Antibody Fv variants against small ribosomal subunit protein eS17

Target sequence: MGKVRINVVKRTARKLLQMYPDLFTRDFEHNKKVVSQLIEVNSKKLRNQIAGYITHLKKVEERRQKVELREEYL

Starting Fv: VH: EVQLVESGAEVKKPGSSVKVSCKASGYTFSSYIIHWVRQAPGQGLEWMGGIIVKLGPPYYAQKFQGRVTITADESTSTAYMELSSLRSEDTAVYYCARARVLDQVAMDVWGQGTTVTVSS VL: QSALTQPASVSGSLGQSVTISCTGTSSNIGSNDFISWYQQHPGKAPNLMIYEGKRASGVSNRFSGSKSGNTASLTISGLQAEDEADYYCSSLASSMDVVFGGGTKLTVL

The two are predicted to dock like this:
């Protein structure tokens, strides 16, 4: 039950980020508002978990891009 | 019954503009995307752009950037597509179609199509 | 902004199976599950058949979607006369763009 809900959070977050990459940032409060506007979520906890995972993925993507740029530069 | 009903056929001269309407009924208009897709005679489907109705800002295929304007009016449940600087190659059937926000590429309801003819 | 390549035409006999391909890139097909298939009869609007490998509501189980590598496939089994139509794939390209394949005319022999 907890694993299924966490998987739904991650899947939804990845789907939103892949479909709407330009709508999301590294700012959790911004992403929380965007998720609330894009989908109907009956639980504030679930909405926050989705927004939090999007925020996490954005930070990971930025970190990867910076590493790639340094490797190319060197 | 979920429906998208488009405005009637248009005959236009080169250099003019056309504005096609798409009236939605039978569902919560603000919860969906409206896409615009055209099809020239004997040709395939071509995506022009869309609008996430609740968010407001439209987005466009690069080919049409600067010539197309997509809007939505929640109070009338109507979306609009305006194409300017018309050329003969803009002669096509123009469709509106809806999609769920989480299924953007799944256009599950289509309008009947609006024929726009651009000729001298 | 990647094109999706479909064969211009395919044919099959009544009762047989056919597969219509849709080839793109790793970004729009290979690592992208947002793939849809449409059927269009002459003079009619397109009709959604498959999205994300799932049949749309009311679509016969004779229709199925799959992908391998950078190629998505629509398979139609037990071909019937009414399956004769144009078929389009669609996917999500980068930057929120929707792209369509060029279309495939299916002829039922």
């Amino acid at each position: 039950m907890g694993k299924v809900r966490i998987n739904v959070v991650k899947r939804t977050a990845r789907k939103l980020l892949q479909m709407y990459p330009d709508l999301f940032t590294r700012d959790f409060e911004h992403n929380k508002k965007v998720v609330s506007q894009l989908i109907e979520v009956n639980s504030k906890k679930l909405r926050n978990q989705i927004a939090g995972y999007i925020t996490h993925l954005k930070k990971v993507e930025e970190r990867r891009q910076k590493v790639e740029l340094r490797e190319e530069y060197l | 019954e979920v429906q998208l009903v488009e405005s009637g056929a248009e005959v236009k001269k080169p250099g003019s503009s056309v504005k096609v309407s798409c009236k939605a009924s039978g569902y919560t208009f603000s919860s969906y995307i409206i896409h615009w897709v055209r099809q020239a005679p004997g040709q395939g489907l071509e995506w022009m752009g869309g609008i996430i109705v609740k968010l407001g800002p439209p987005y466009y295929a690069q080919k049409f950037q600067g010539r197309v304007t997509i809007t939505a009016d929640e109070s009338t449940s109507t979306a609009y597509m305006e194409l300017s600087s018309l050329r003969s190659e803009d002669t096509a059937v123009y469709y509106c179609a809806r999609a769920r926000v989480l299924d953007q590429v799944a256009m599950d309801v289509w309008g009947q199509g609006t024929t726009v003819t651009v000729s001298s | 902004q990647s094109a999706l390549t479909q064969p211009a035409s395919v044919s099959g006999s009544l009762g047989q199976s056919v597969t219509i391909s849709c080839t793109g890139t790793s970004s729009n097909i290979g690592s992208n599950d947002f793939i849809s298939w449409y059927q269009q009869h002459p003079g009619k609007a397109p009709n959604l058949m498959i999205y994300e490998g799932k049949r749309a509501s009311g679509v016969s189980n004779r229709f199925s979607g799959s992908k391998s590598g950078n190629t998505a496939s629509l398979t139609i089994s037990g071909l019937q006369a009414e399956d004769e139509a144009d078929y389009y794939c669609s996917s999500l390209a980068s930057s929120m763009d929707v792209v369509f394949g060029g279309g495939t005319k299916l002829t039922v022999l």

Binder residues are marked HC (heavy chain) or LC (light chain), and unmarked residues belong to the target. Numbering is sequential along each chain. All structures and binding outcomes here are computed predictions, not measurements.

The site is mostly helical, with one stretch running from Thr12 to Leu23 and another from Gln37 to Glu40. Leu16, Met19, Leu23 and Leu38 offer nonpolar surface, as do the loop residues Tyr20 and Ile39. In the starting design, CDR-H2 lies against Tyr20, Leu23, Gln37 and Leu38, while CDR-H3 reaches across both stretches. The light chain covers Gln18 and Met19, and both HC Asp103 and LC Glu52 form salt bridges with Lys15.

Round 1. LC N32D underperforms the starting design in silico. LC Asn32, in CDR-L1, only grazes Gln18, and aspartate adds a negative charge while keeping nearly the same shape. The model cannot place this variant reliably, so its contacts offer no explanation.

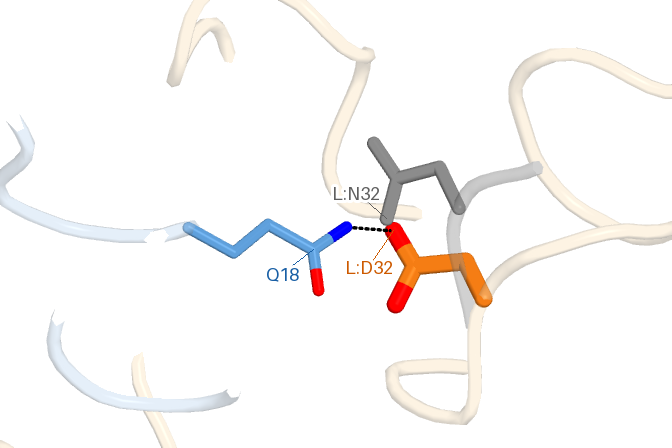
LC N32D beside Gln18, with the old side chain in gray, the new one in orange and target residues in blue. Here and below, any dashes link polar atoms that lie close in one sampled model; the discussion ignores those that don't recur across predictions.

Round 2. With HC L102H and LC L92S together, computed binding goes down. HC Leu102, in CDR-H3, rests against Thr12, Leu16 and Ile39 and makes a backbone hydrogen bond to Lys15, while LC Leu92, in CDR-L3, covers Met19. The variant has no dependable modelled arrangement. More polar side chains probably suit these surfaces poorly, but the two effects cannot be separated.

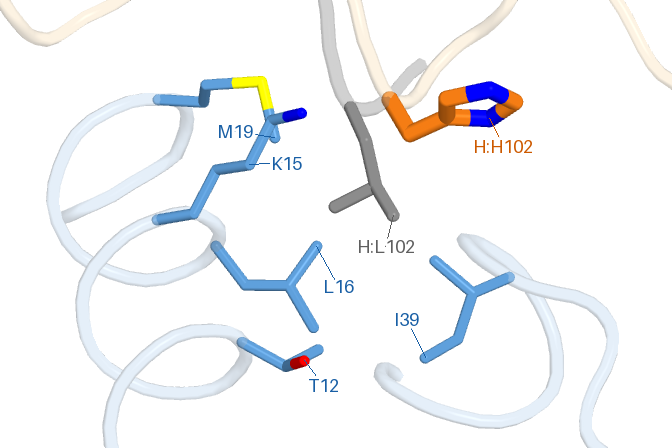
HC L102H with Thr12, Lys15, Leu16, Met19 and Ile39.

Round 3. HC V101P is predicted to stabilize the complex and becomes the running best. Like valine, proline at this CDR-H3 position makes a backbone hydrogen bond to Tyr20 and touches Leu38. It gives up packing against Tyr20, while neighboring HC Leu102 gains packing against Lys15. Proline restricts the backbone and may hold the loop in a shape that fits the site.

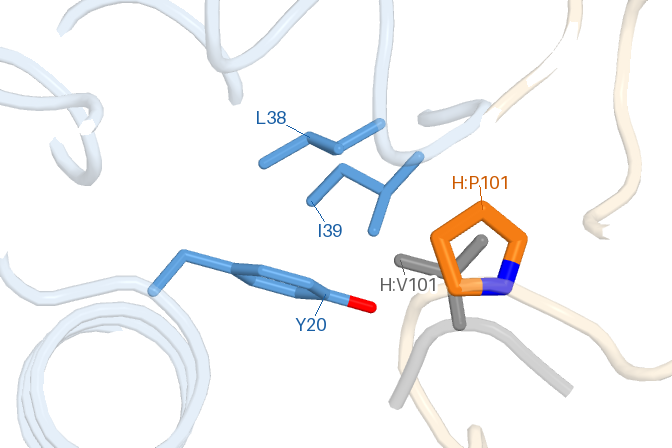
HC V101P with Tyr20, Leu38 and Ile39.

Round 4. HC Q104A makes the design more likely to bind, by the model, and is carried forward. Glutamine in CDR-H3 lies against Met19 and Tyr20, whereas alanine only brushes them. Reduced contact does not itself explain the gain, though removing a flexible polar group from a largely nonpolar surface may help.

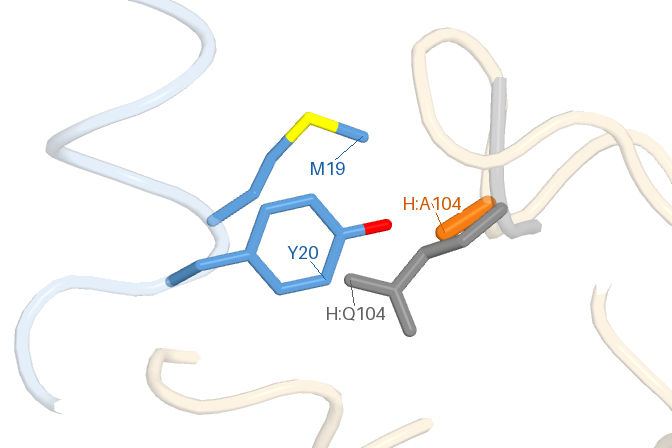
HC Q104A with Met19 and Tyr20.

Round 5. The pair HC Y32D and HC P101V is predicted to destabilize the complex. HC position 32, in CDR-H1, has no lasting target contact with either side chain. Restoring valine brings back its packing against Tyr20, but HC Leu102 stops packing against Lys15. This agrees with round 3, although the aspartate may also contribute.

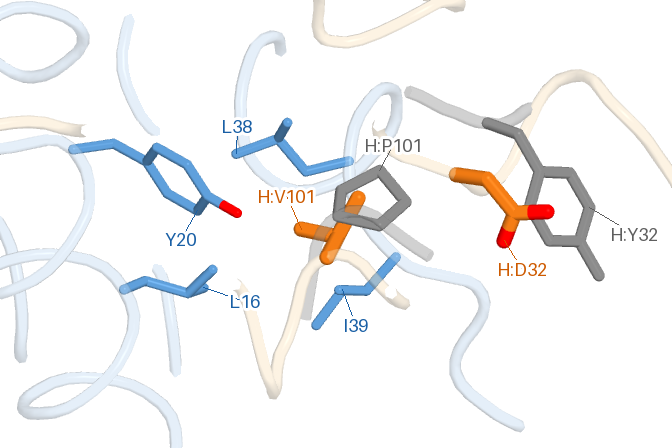
HC P101V and HC Y32D with Leu16, Tyr20, Leu38 and Ile39.

Round 6. HC L55I with LC F34L leaves computed binding about level, and the running best stands. In CDR-H2, isoleucine keeps Gln37 and Leu38 but loses Leu23. In CDR-L1, leucine keeps Met19 but lacks the phenylalanine's reach to Lys15 and Gln18. A new hydrogen bond from LC Asn32 to Gln18 may offset these losses.

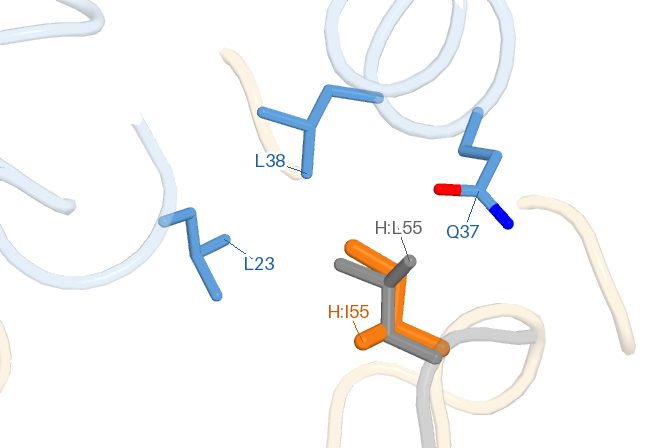
HC L55I with Leu23, Gln37 and Leu38.

Round 7. HC I33V makes little difference in silico and is not kept. Both side chains at this CDR-H1 position only skim Tyr20, so trimming a carbon probably removes little from the interface.

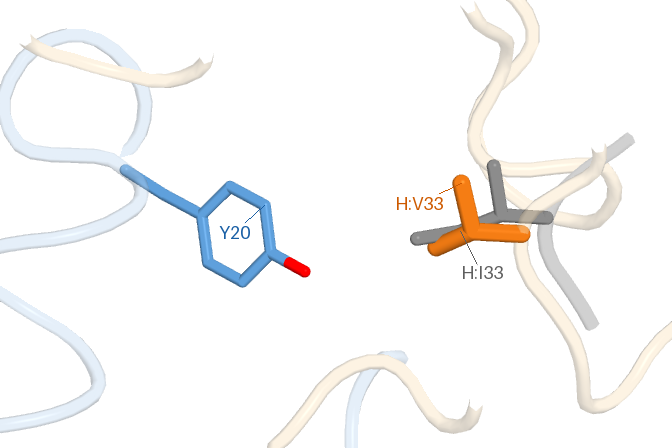
HC I33V beside Tyr20.

Round 8. Computed binding goes down sharply with LC E52H. The CDR-L2 glutamate forms a salt bridge with Lys15, which histidine hardly contacts. Histidine is mostly uncharged at neutral pH, so the missing charge pair is the likely cause.

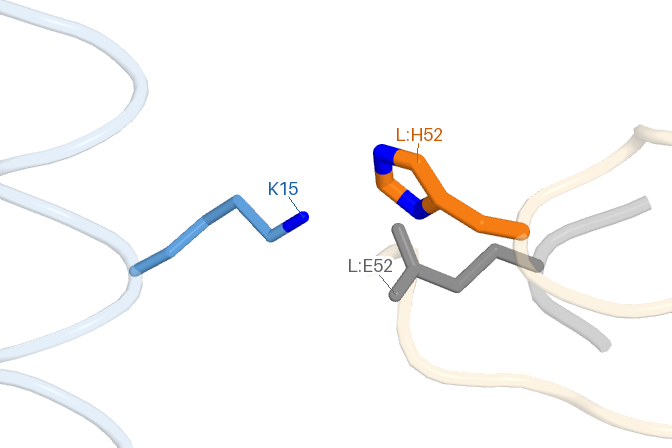
LC E52H beside Lys15.

Round 9. Together, LC F34Y and LC S95L underperform the running best in silico. Tyrosine retains the ring's contacts with Lys15, Gln18 and Met19 and adds a hydrogen bond to the Lys15 backbone. Leucine in CDR-L3 settles against Pro21 and Asp22, which serine only grazes. However, HC Asp103 loses its salt bridge with Lys15, which may outweigh the additions. Neither change can be singled out.

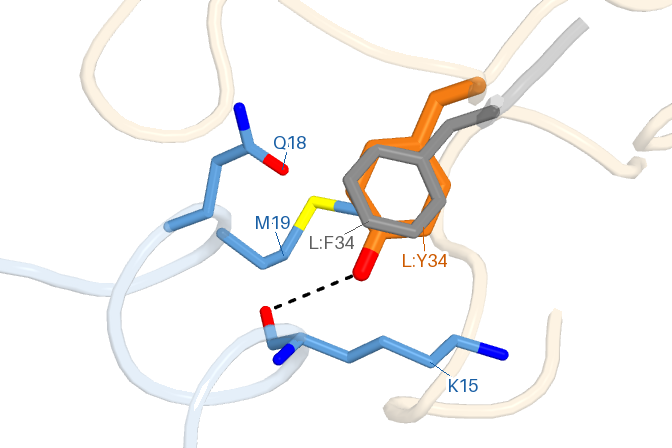
LC F34Y with Lys15, Gln18 and Met19.

Round 10. With HC L55V, the design is about as likely to bind, by the model, and leucine stays. The shorter valine still meets Leu23 and Gln37 but no longer reaches Leu38. Taken with round 6, this suggests that the position accepts several branched nonpolar side chains.

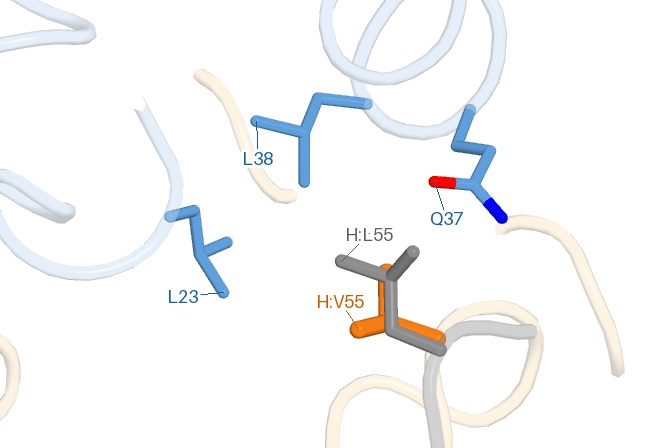
HC L55V with Leu23, Gln37 and Leu38.

Round 11. HC Y59W is predicted to destabilize the complex. The CDR-H2 tyrosine lightly touches Tyr20 and Leu23, while tryptophan finds no consistent contact. The backbone hydrogen bond between LC Met96 and Met19 also disappears, so the larger ring may disturb CDR-L3.

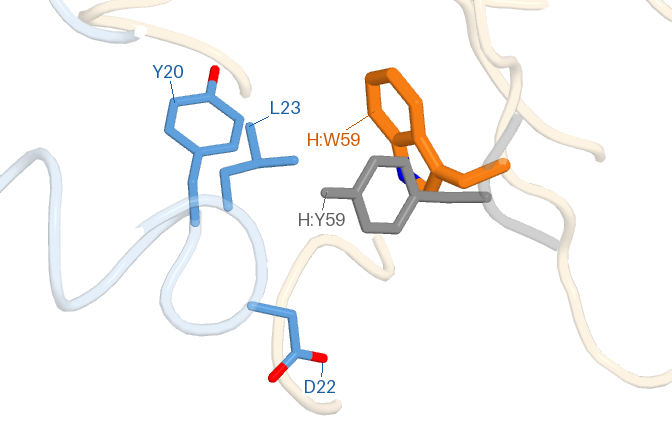
HC Y59W with Tyr20, Asp22 and Leu23.

Round 12. Combining HC I33W and HC L102E lowers computed binding. Tryptophan turns a marginal contact with Tyr20 into packing and a hydrogen bond. Glutamate keeps Ile39 but loses the leucine's contacts with Lys15 and Leu16. Elsewhere, HC Ile52 leaves Leu38, the HC Asp103 salt bridge breaks, and LC Met96 loses its backbone bond to Met19. A charge on nonpolar surface, crowding by the tryptophan, or both could be responsible.

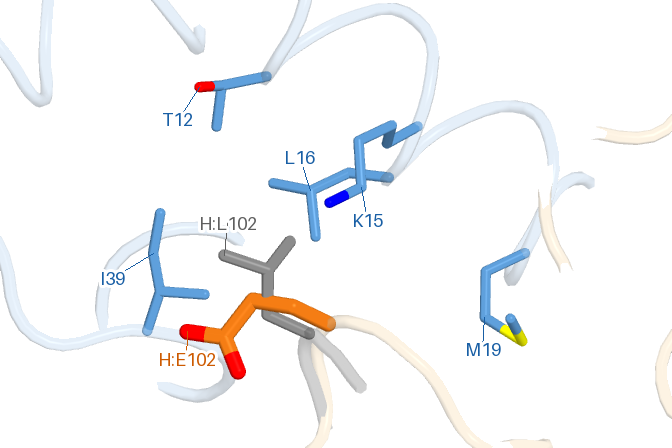
HC L102E with Thr12, Lys15, Leu16, Met19 and Ile39.

Round 13. HC L102G makes the design far less likely to bind, by the model. Packing against Lys15, Leu16 and Ile39 vanishes, along with the backbone bond to Lys15, leaving a faint contact with Leu38. HC Leu55 also loses Leu38, and HC Asp103 loses its salt bridge. The leucine seems both to fill this patch and to position the loop around it.

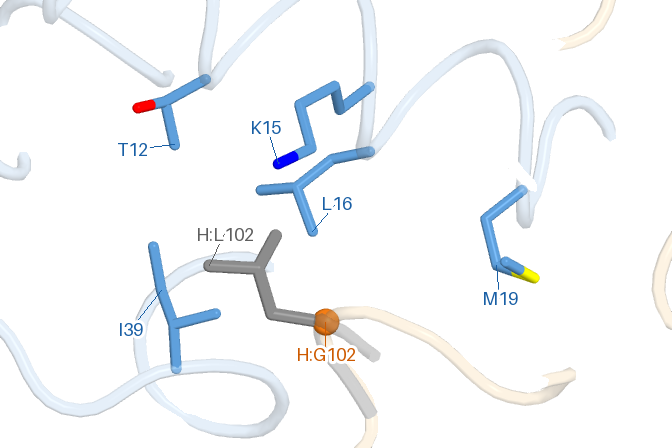
HC L102G with Thr12, Lys15, Leu16, Met19 and Ile39.

Round 14. HC L102W underperforms in silico. Tryptophan retains Ile39 but not the contacts with Lys15 and Leu16, and the HC Asp103 salt bridge is again absent. Nonpolar bulk is apparently not enough here, and leucine's size and shape seem to matter too.

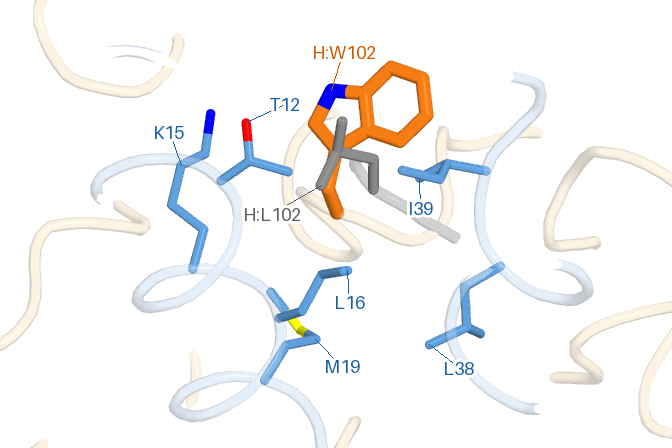
HC L102W with Thr12, Lys15, Leu16, Met19, Leu38 and Ile39.

Round 15. When HC I52M and HC K54S enter CDR-H2 together, computed binding goes down. Methionine meets Tyr20 and Leu38 as isoleucine does, and serine replaces lysine's packing against Gln37 with a hydrogen bond to its backbone. LC Met96 loses its backbone bond to Met19, which hints at a wider shift that cannot be assigned to either change.

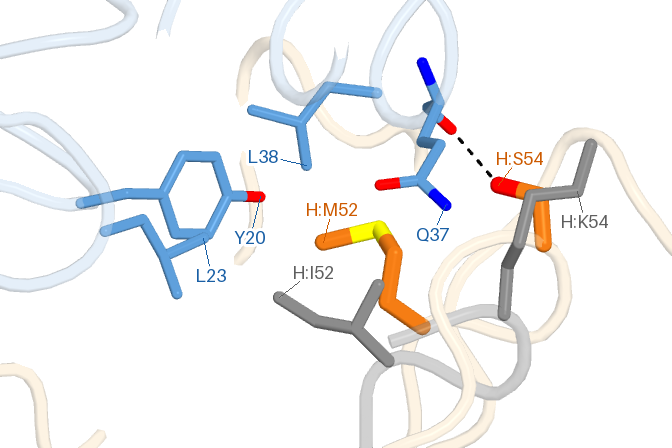
HC I52M and HC K54S with Tyr20, Leu23, Gln37 and Leu38.

Round 16. LC F34P is predicted to destabilize the complex severely. Proline keeps none of the ring's contacts with Lys15, Gln18 and Met19, and LC Glu52 loses its salt bridge. HC Tyr59 now packs against Tyr20, HC Arg100 pairs with Glu40, and LC Tyr51 hydrogen-bonds to Lys15, but these do not compensate. Since leucine is tolerated in round 6, proline may be distorting CDR-L1 as well as uncovering Met19.

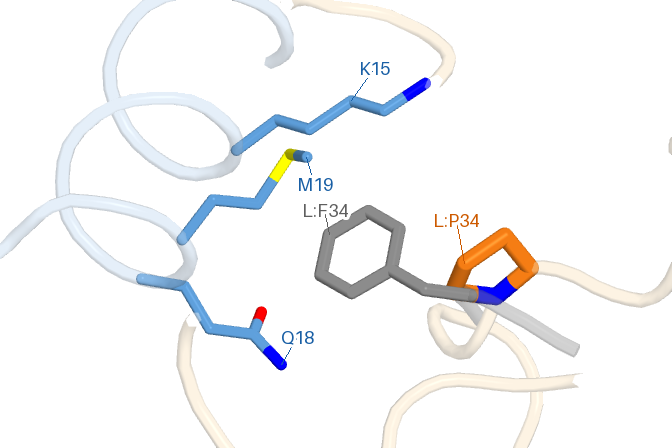
LC F34P with Lys15, Gln18 and Met19.

Round 17. HC P57R with LC V98I outperforms the running best in silico, and both changes are carried forward. The CDR-H2 proline has no lasting target contact, whereas arginine reaches Asp22 and forms a salt bridge. HC Leu55 meanwhile loses Leu38. LC position 98, in CDR-L3, has no regular contact before or after. The new charge pair is the more direct explanation, but neither change is tested alone.

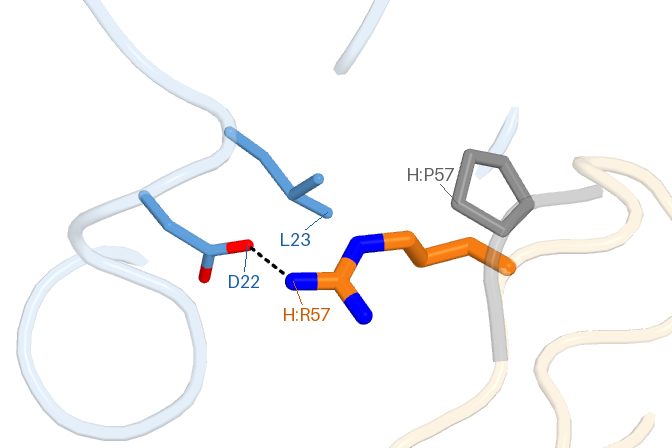
HC P57R with Asp22 and Leu23.

Round 18. With HC I52R, computed binding falls steeply. Arginine keeps contact with Leu38 and hydrogen-bonds to the backbones of Gln37 and Leu38, but loses the isoleucine's packing against Tyr20. HC Leu55 regains Leu38, while HC Pro101 stops packing against Tyr20 and HC Tyr59 against Asp22. A long, charged side chain probably fits poorly in this nonpolar space, despite its hydrogen bonds.

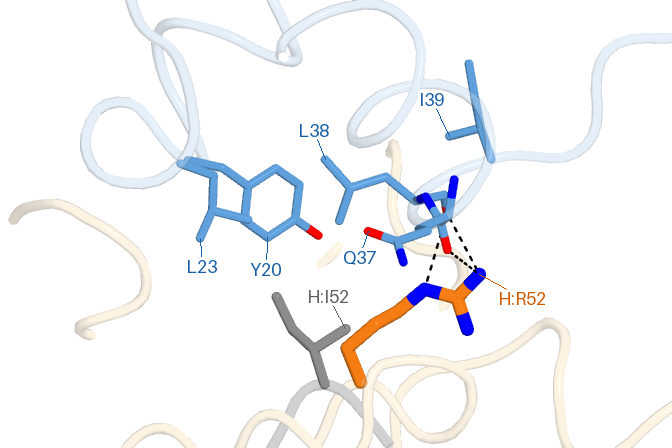
HC I52R with Tyr20, Leu23, Gln37, Leu38 and Ile39.

The best design overall comes from round 17 and carries HC P57R, HC V101P, HC Q104A and LC V98I. By the model, it is far more likely to bind than the starting design, and its interface is predicted with confidence.

Final Fv: VH: EVQLVESGAEVKKPGSSVKVSCKASGYTFSSYIIHWVRQAPGQGLEWMGGIIVKLGRPYYAQKFQGRVTITADESTSTAYMELSSLRSEDTAVYYCARARPLDAVAMDVWGQGTTVTVSS VL: QSALTQPASVSGSLGQSVTISCTGTSSNIGSNDFISWYQQHPGKAPNLMIYEGKRASGVSNRFSGSKSGNTASLTISGLQAEDEADYYCSSLASSMDIVFGGGTKLTVL

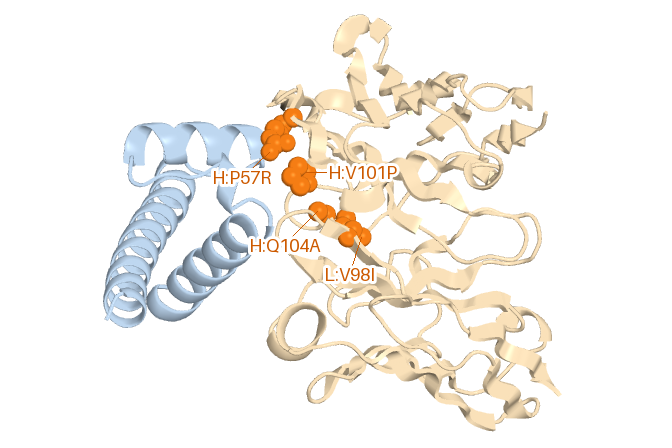
The final complex, with the target in pale blue, the binder in pale orange and side chains that differ from the start as orange spheres.

The predictions favor a binder that gives Lys15 acidic partners and covers the nearby nonpolar surface closely. LC Glu52 and HC Asp103 supply the charges, and every variant seen to lose either salt bridge has lower computed binding. HC Leu102 fits Thr12, Lys15, Leu16 and Ile39 better than any replacement tried. In the same loop, the model prefers rigid proline at HC 101 and small alanine at HC 104.

Around Tyr20 and Leu38, the predictions favor compact, nonpolar HC Ile52. Met19 is covered by LC Phe34, LC Leu92 and LC Met96, the last also bonding to its backbone. Arginine at HC 57, facing Asp22, looks useful, although it is only seen alongside LC V98I. HC positions 33 and 55 tolerate conservative nonpolar swaps.

The model argues against removing the acid at LC 52, putting proline at LC 34 or arginine at HC 52, enlarging HC Tyr59, and making HC Leu102 much smaller or larger. Extra hydrogen bonds bring no predicted gain in the variants that also give up a Lys15 salt bridge or packing against Tyr20.